The target is large ribosomal subunit protein uL23 from Enterococcus faecalis.

Target sequence: MELLDVIKRPVITEKSMLAMDEKKYTFEVDTRANKTLVKQAVESAFDVKVANVNILNVRPKFKRMGKYAGYTKKRRKAIVTLTEDSKEIQLFEAAE

Starting nanobody, numbered sequentially along the chain: EVQLLESGGGLVQPGGSLRLSCAASGFTFSSNSMSWVRQAPGKGPEWVSGINYSGDSIYYADSVKGRFTISRDNSKNTLYLQMNSLRAEDTAVYYCAKLYYDIAEGQLKEYRGQGTLVTVSS

Co-folded model of the target and the binder:
Amino acid sequence: MELLDVIKRPVITEKSMLAMDEKKYTFEVDTRANKTLVKQAVESAFDVKVANVNILNVRPKFKRMGKYAGYTKKRRKAIVTLTEDSKEIQLFEAAE
Amino acid sequence: EVQLLESGGGLVQPGGSLRLSCAASGFTFSSNSMSWVRQAPGKGPEWVSGINYSGDSIYYADSVKGRFTISRDNSKNTLYLQMNSLRAEDTAVYYCAKLYYDIAEGQLKEYRGQGTLVTVSS
């Protein structure tokens, strides 16, 4: 698995945005990714220093969509905490 | 524009050594983590090794640990891969790579050079 495939997308919620003030960033990652792969991918992609990675497994949920029903896909999230001396991760373009 | 140019590939016997180089330009090399990726004939790309911008964090794929050494010279904007104890399985095109996050598209992407061919053969 390439490092390119480890991190799928940032997870942006009110909670995750507030956590950015504490240098914590949440990503959806490949279901096969472990803490070491996530650390490598984040450090490589964003040129930062990672202090800690917490892995969260999102359980499939039963959902009904009109006349169709089924389970959502299993997902894996990672909360990445940067070191205090690290630069921040830029997830949004700065205004001009 | 980002440019990565690999060199140092060639034909070598099993057990031999090669040193690959990657000349980088078009970005601030000393502020960027770098990696090596290889692709064997008929196979998908495989990450080989990575090094952070300062050189104090270094990672290897299990398949190359103990045989390959990644390094960098920020004063020369050059990335290196020392390959020792080469095996037939190491035969591949080796690419210097820079992983980055494309904010506009919201996804990770990779700059990759043209590659240098390493052939390990009796």
């Amino acid at each position: 698995m390439e490092l390119l495939d480890v991190i799928k997308r940032p997870v942006i919620t009110e909670k995750s945005m507030l956590a950015m003030d504490e240098k914590k960033y949440t990503f959806e990652v490949d279901t096969r990714a472990n803490k070491t792969l996530v650390k490598q991918a984040v450090e490589s992609a964003f040129d930062v220093k990672v202090a800690n990675v917490n892995i969260l497994n999102v359980r499939p949920k039963f959902k009904r969509m009109g006349k169709y029903a089924g389970y959502t896909k299993k997902r894996r999230k990672a909360i990445v905490t940067l070191t205090e001396d690290s630069k921040e991760i830029q997830l949004f373009e700065a205004a001009e | 524009e980002v440019q990565l140019l690999e060199s140092g590939g060639g034909l070598v016997q099993p057990g031999g050594s090669l040193r690959l180089s990657c000349a980088a330009s078009g970005f601030t090399f000393s502020s960027n983590s770098m990696s090596w990726v290889r692709q064997a004939p008929g196979k998908g790309p495989e990450w080989v090794s990575g090094i952070n911008y300062s050189g104090d964090s270094i990672y290897y794929a299990d398949s190359v640990k103990g045989r390959f050494t990644i390094s960098r010279d920020n004063s020369k904007n050059t990335l290196y891969l020392q390959m020792n104890s080469l095996r037939a399985e190491d035969t591949a095109v080796y690419y210097c790579a820079k992983l980055y996050y494309d904010i506009a598209e919201g996804q990770l992407k990779e700059y990759r050079g043209q590659g240098t061919l390493v052939t390990v053969s009796s």

All structures and binding outcomes here are computed predictions, and none comes from an experiment.

## Design 1: Y101E and L108I

In the starting binder's CDR3, Tyr101 lies against target Pro10, Phe46 and Leu91, and Leu108 against target Ile7 and Ala45. Do Y101E and L108I make this a weaker binder?

Prediction: Yes, far weaker, with no reliable bound structure. Placing charged glutamate against a nonpolar patch is a plausible cause, though this design cannot separate the substitutions. The starting sequence remains the template, meaning the best design so far, on which the next is built.

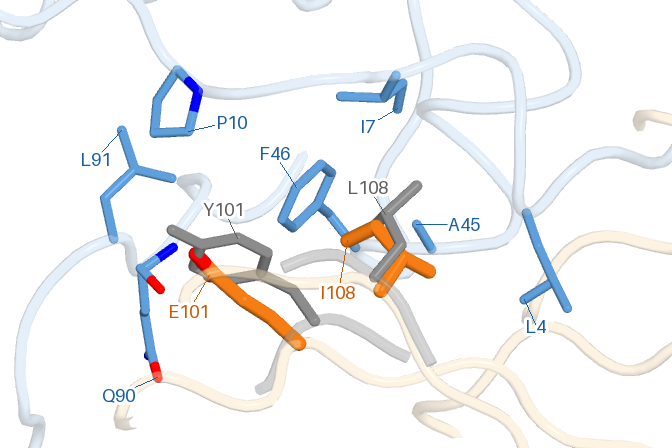
Y101E and L108I near target Ile7, Pro10, Ala45, Phe46 and Leu91, with old side chains gray, new ones orange and target residues blue. The close-ups each come from a single predicted structure, whose polar contacts are dashed; the description keeps to bonds found in a majority of the models.

## Design 2: N52H and Y101W

Binder Asn52, in CDR2, has no stable contact with the target, while Tyr101 covers the patch around target Phe46. If the budget covers only improved binders, does N52H with Y101W qualify?

Prediction: It does not; computed binding is flat. His52 meets target Glu43 and hydrogen-bonds to the backbone of target Val48. Trp101 covers the same patch and adds a hydrogen bond to the backbone of target Leu91. Binder Ser33 loses its packing against target Ser44, which may offset these gains. Neither substitution is kept.

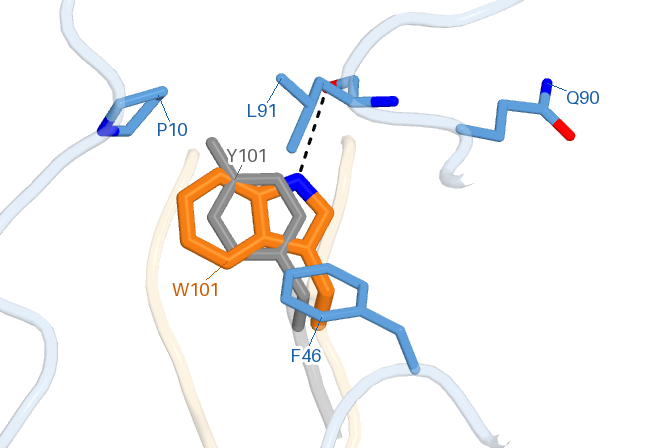
Y101W beside target Pro10, Phe46, Gln90 and Leu91.

## Design 3: N32R and K98Y

Binder Asn32, in CDR1, grazes target Asp47. Lys98, in CDR3, forms a salt bridge with that aspartate and a hydrogen bond to the backbone of target Ser44. Compared with the template, do N32R and K98Y improve binding?

Prediction: No, modelled binding is on a par, and the template stands. Tyr98 makes no lasting contact, while Arg32 takes up a salt bridge with target Asp47. One positive charge may simply stand in for the other.

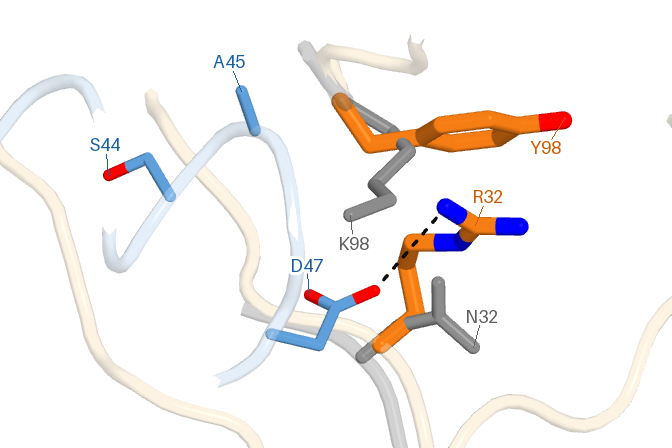
K98Y and N32R near target Ser44, Ala45 and Asp47.

## Design 4: L99H, Y101S and K109F

In the binder's CDR3, Leu99 nestles among target helix residues Leu3, Leu4, Ser44 and Ala45. Tyr101 covers the target's Phe46 patch, and Lys109 brushes target Leu4. Do L99H, Y101S and K109F weaken binding?

Prediction: Yes, greatly, and the binder cannot be placed with confidence. Polar histidine and small serine probably give up much of the loop's nonpolar packing, although no single substitution can be blamed. All are discarded.

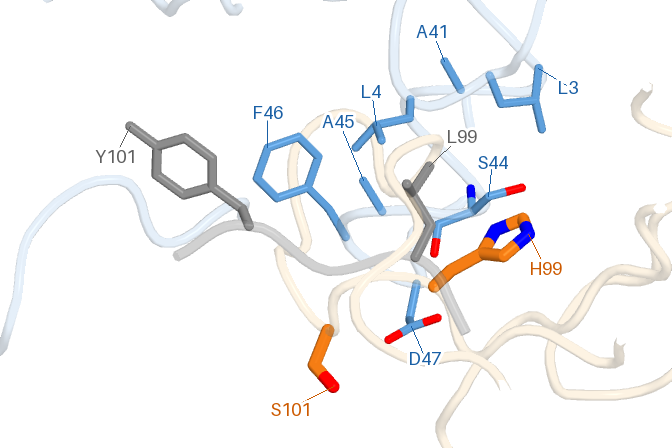
L99H and Y101S laid onto the template's pose, near target Leu3, Leu4, Ser44, Ala45 and Phe46.

## Design 5: S35Y, N52H and Y101W

Binder Ser35, in CDR1, and Asn52 lack steady partners on the target, while Tyr101 rests on target Pro10, Phe46 and Leu91. With room only for improvements, do S35Y, N52H and Y101W earn a place?

Prediction: They do; expected binding goes up, and this becomes the template. Tyr35 reaches target Leu3 and Ser44. His52 and Trp101 repeat their contacts from Design 2, with His52 also touching target Lys49. Binder Trp47, Tyr59 and Leu99 gain contacts, while Ser33 loses some.

Only S35Y distinguishes this from Design 2, so it accounts for the gain in this background, probably by filling space that serine leaves empty. Whether it needs the other substitutions is untested.

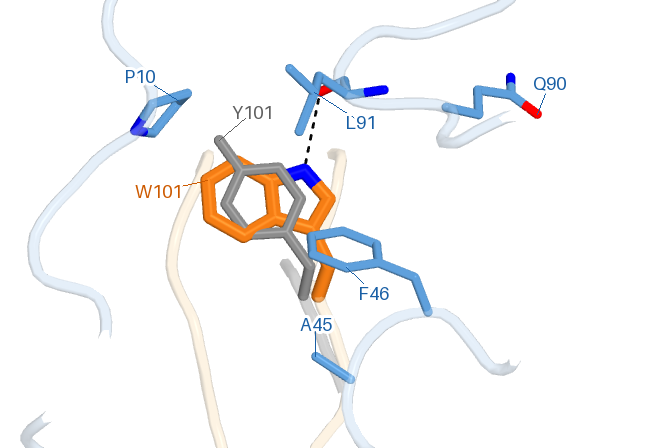
Y101W with target Pro10, Ala45, Phe46, Gln90 and Leu91.

## Design 6: I103V

Binder Ile103, in CDR3, lies along target loop residues Gln90, Phe92 and Glu93. Does the I103V version bind better than the template?

Prediction: No, about equally, so isoleucine stays. Val103 keeps target Phe92 and Glu93 but lets go of Gln90, suggesting that this contact contributes little.

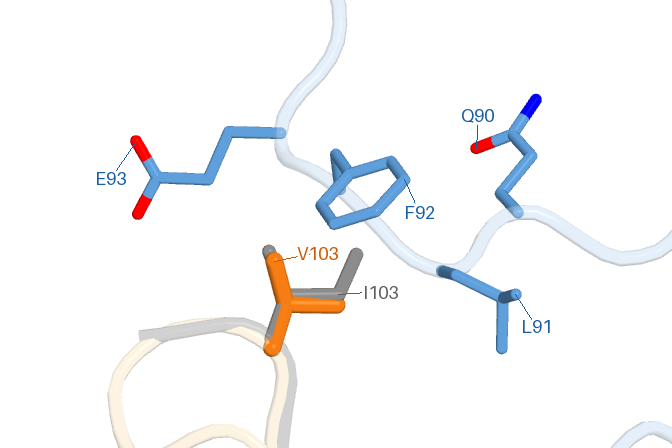
I103V beside target Gln90, Leu91, Phe92 and Glu93.

## Design 7: N32S, I51L and E110D

Binder Asn32 and Ile51 only skim target Asp47 and Gln40, respectively. Glu110, in CDR3, touches target Leu4 and sits near the like charge of target Glu2. Do N32S, I51L and E110D make a weaker binder?

Prediction: Yes, weaker, and the template is unchanged. Ser32 and Asp110 keep the old contacts, while Leu51 has no steady partner. Binder Ser33 regains packing on target Ser44, but Tyr35 loses it. Binder Tyr59 leaves target Lys39, and Trp47 loses its backbone hydrogen bond to target Met1. A small shift across the interface may be responsible, but its source is unclear.

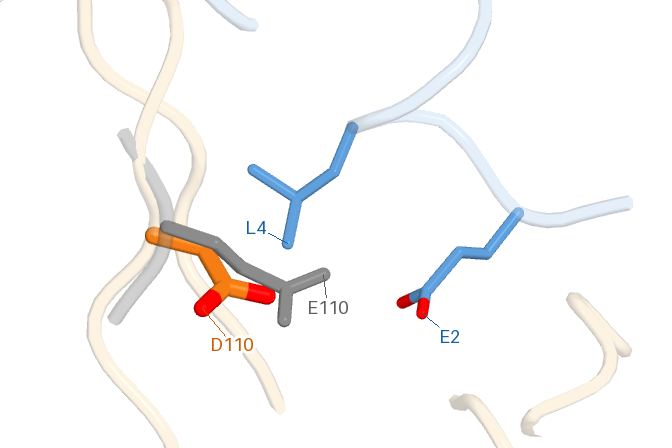
E110D near target Glu2 and Leu4.

## Design 8: Y53L

Binder Tyr53, in CDR2, leans on target Asp47. If only stronger binders are worth making, does Y53L qualify?

Prediction: It does not; computed binding is level, and tyrosine stays. Leu53 still touches target Asp47, while binder Ser33 and Ser57 gain hydrogen bonds to the target's Glu43 backbone and Lys49, respectively. The aromatic ring appears dispensable here.

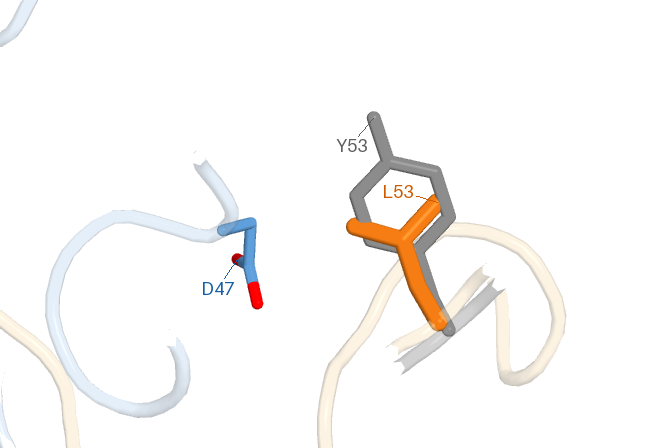
Y53L beside target Asp47.

## Design 9: D56L and K98I

Binder Asp56, in CDR2, forms a salt bridge with target Lys49. Lys98 pairs with target Asp47 and bonds to the target's Ser44 backbone. Relative to the template, do D56L and K98I improve binding?

Prediction: No, expected binding declines sharply, and no dependable complex emerges. Neither nonpolar replacement can form a salt bridge. Design 3 tolerates losing Lys98, albeit with Arg32 added, so the cause may be the loss of Asp56 or a poor fit of isoleucine at 98. Both substitutions are dropped.

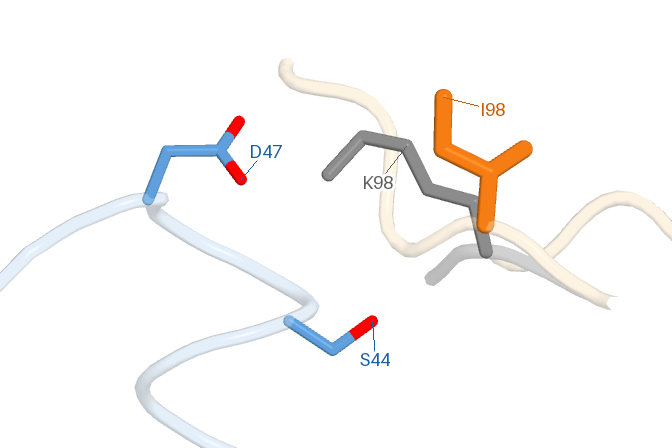
K98I superimposed on the template's pose, near target Ser44 and Asp47.

## Design 10: H52M

Binder His52 sits against target Glu43 and Lys49 and hydrogen-bonds to the target's Val48 backbone. Does H52M weaken binding?

Prediction: Yes, so histidine stays. Met52 retains only target Glu43. Binder Tyr35 loses its packing and Trp47 its bond to target Met1, despite gains at binder Ser33 and Leu108. In this template, histidine's hydrogen bond probably helps hold an orientation that flexible methionine cannot maintain.

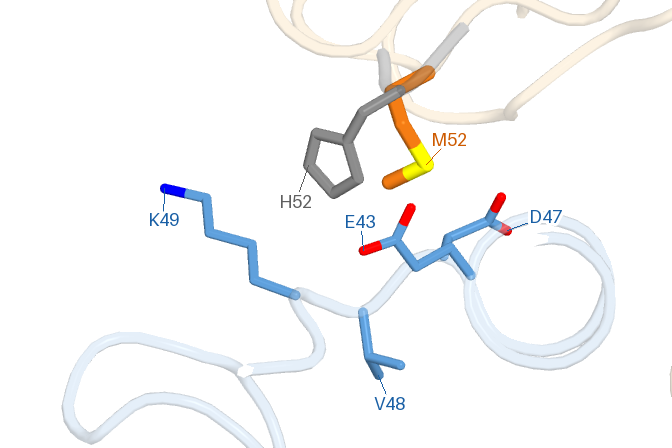
H52M among target Glu43, Asp47, Val48 and Lys49.

## Design 11: L108I

In the current template, binder Leu108 makes only glancing contact with target Leu3, Leu4, Ile7 and Ala45. On a budget reserved for gains, does L108I qualify?

Prediction: It qualifies; modelled binding rises, and this becomes the template. Ile108 settles against target Ile7 and Ala45. Binder Trp101 gains a backbone-to-backbone hydrogen bond with target Ala45, and Ile103 reaches target Leu91. Isoleucine matches leucine in size but branches nearer the backbone, which seems to seat CDR3 better on this nonpolar surface. That also points to Y101E as the likelier problem in Design 1.

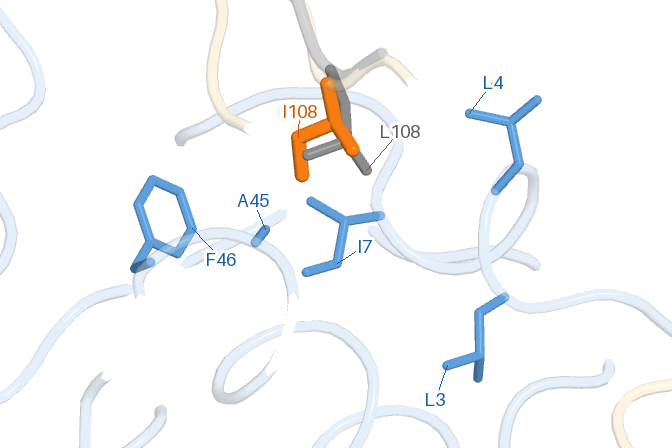
L108I with target Leu3, Leu4, Ile7, Ala45 and Phe46.

## Design 12: L99I

Binder Leu99 fits among target Leu3, Leu4, Ala41, Ser44 and Ala45, and its backbone hydrogen-bonds to that serine. Does the L99I version improve on the template?

Prediction: No, computed binding declines, and leucine stays. Ile99 keeps the same neighbors but loses the hydrogen bond. Binder Ile108 gains target Leu4, while Tyr35 and Trp47 both shed contacts. Branching near the backbone probably fits poorly between these target helices.

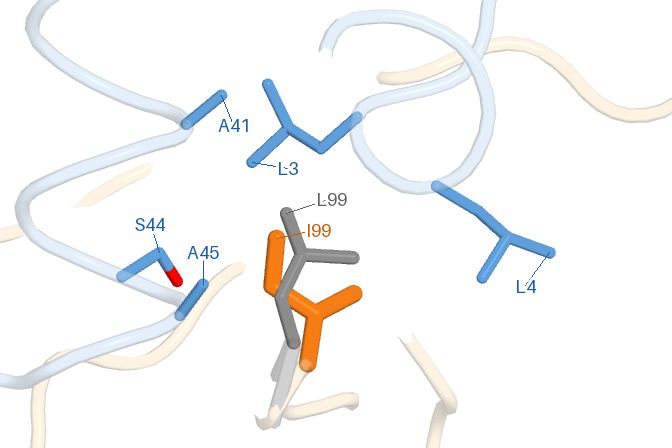
L99I among target Leu3, Leu4, Ala41, Ser44 and Ala45.

## Design 13: S57N and K98L

Binder Ser57, in CDR2, hardly reaches target Glu43 and Lys49. Lys98 holds target Asp47 and the Ser44 backbone. Do S57N and K98L make a weaker binder?

Prediction: No, a stronger one, which becomes the template. Asn57 rests against target Glu43 and hydrogen-bonds to it. Leu98 gives up lysine's polar contacts and merely brushes target Ser44. Binder Ser33 trades its backbone bond to target Asp47 for packing against Glu43 and Ser44. Asparagine's longer reach may explain the gain, but neither substitution is tested alone.

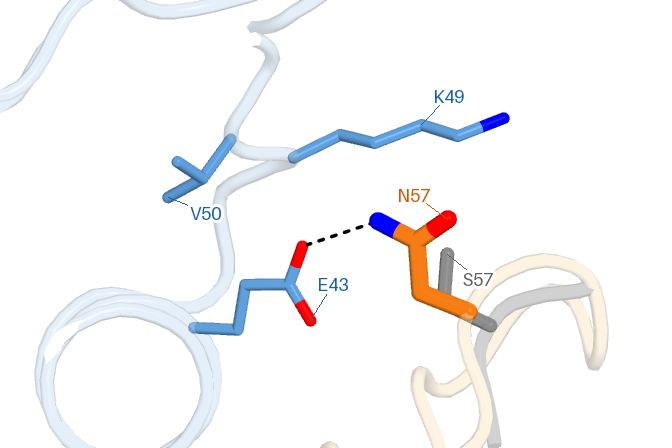
S57N near target Glu43, Lys49 and Val50.

## Design 14: H52N and I108V

Binder His52 engages target Glu43, Val48 and Lys49, while Ile108 now contacts target Ile7, Ala45 and Phe46. If only improvements are funded, do H52N and I108V make the cut?

Prediction: They do not; expected binding falls steeply, and the bound arrangement is uncertain. Both side chains shrink, which may loosen CDR2 and CDR3 together, though the share of each is unknown. The template stands.

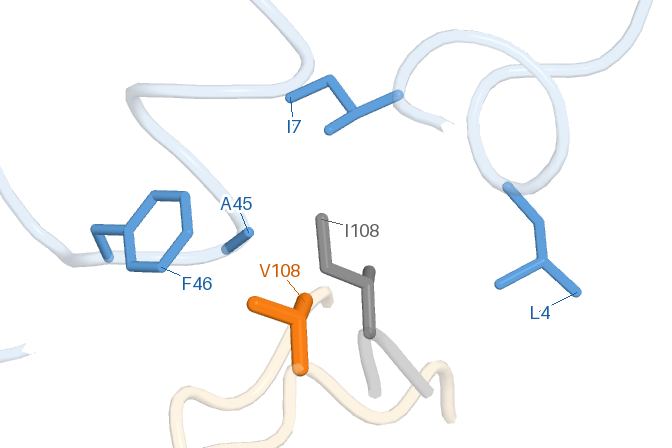
I108V laid onto the template's pose, near target Leu4, Ile7, Ala45 and Phe46.

## Design 15: G50T

Binder Gly50, in CDR2, makes marginal contact with target Gln40. Compared with the template, does G50T improve binding?

Prediction: No, modelled binding is far poorer, so glycine stays. Thr50 gains a hydrogen bond to target Gln40, but binder Ser33 loses its packing on target Glu43 and its backbone bond to Ser44. Binder Trp47 also loses its bond to target Met1. The added side chain probably crowds a close-fitting part of the interface.

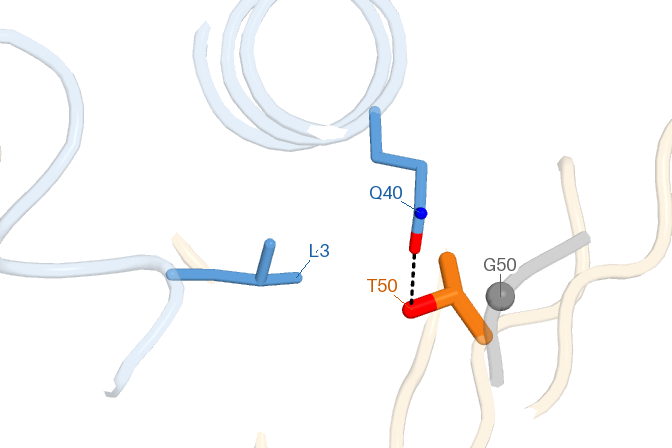
G50T beside target Leu3 and Gln40.

## Design 16: M34G

Binder Met34, in CDR1, scarcely contacts target Gln40. Does M34G weaken binding?

Prediction: Yes, severely, with no trustworthy model of the complex, so methionine stays. Target contacts do not explain this. The side chain at this position usually points into a nanobody's core, so removing it may unsettle the support for binder Ser33 and Tyr35.

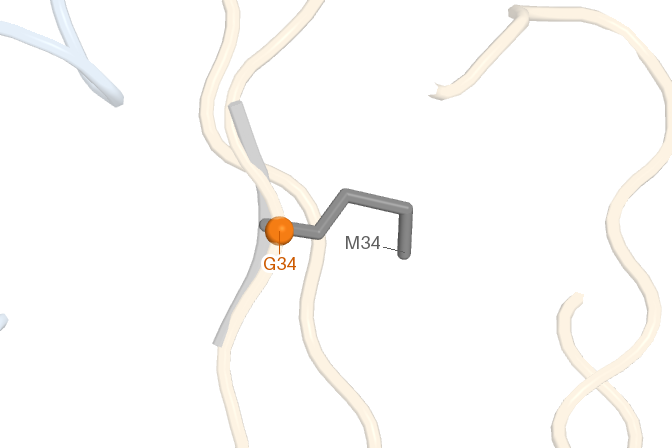
M34G, with no target residue near enough to be drawn.

## What the target wants from a binder

Design 13 is the best overall, with a confidently modelled interface and predicted binding far better than the start. It carries S35Y, N52H, S57N, K98L, Y101W and L108I.

Final sequence: EVQLLESGGGLVQPGGSLRLSCAASGFTFSSNSMYWVRQAPGKGPEWVSGIHYSGDNIYYADSVKGRFTISRDNSKNTLYLQMNSLRAEDTAVYYCALLYWDIAEGQIKEYRGQGTLVTVSS

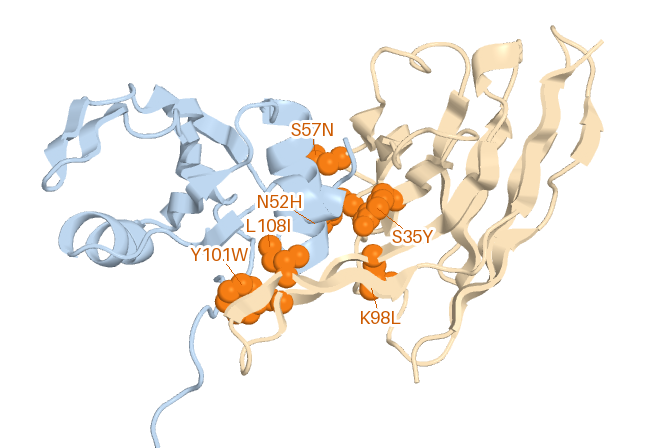
The final complex, with the target pale blue, the binder pale orange and side chains that differ from the start as orange spheres.

The predictions favor a CDR3 with well-fitted nonpolar side chains: leucine at 99 between the target helices, isoleucine at 108 against target Ile7 and Ala45, and a large aromatic at 101 over target Pro10, Phe46 and Leu91. Shape matters, since the same leucine-to-isoleucine change is favored at 108 and disfavored at 99. Position 103 accepts isoleucine or valine. Outside CDR3, the favored binder has tyrosine at 35 against target Leu3 and Ser44, with framework Trp47 also covering Leu3.

Around target Glu43 and Lys49, the predictions favor a CDR2 with polar partners: His52, Asn57 and Tyr59 for hydrogen bonds, and Asp56 for a salt bridge. Position 53 accepts tyrosine or leucine, and the salt bridge from binder Lys98 can be given up, at least when Leu98 comes with Asn57.

The predictions argue against adding bulk at binder Gly50 or removing the side chain of Met34. Less certainly, because the substitutions come in groups, they disfavor small or charged residues at 101, histidine at 99, leucine at 56, and shrinking 52 and 108 together. A new hydrogen bond is not enough to improve predicted binding if it costs the fit of the surrounding interface.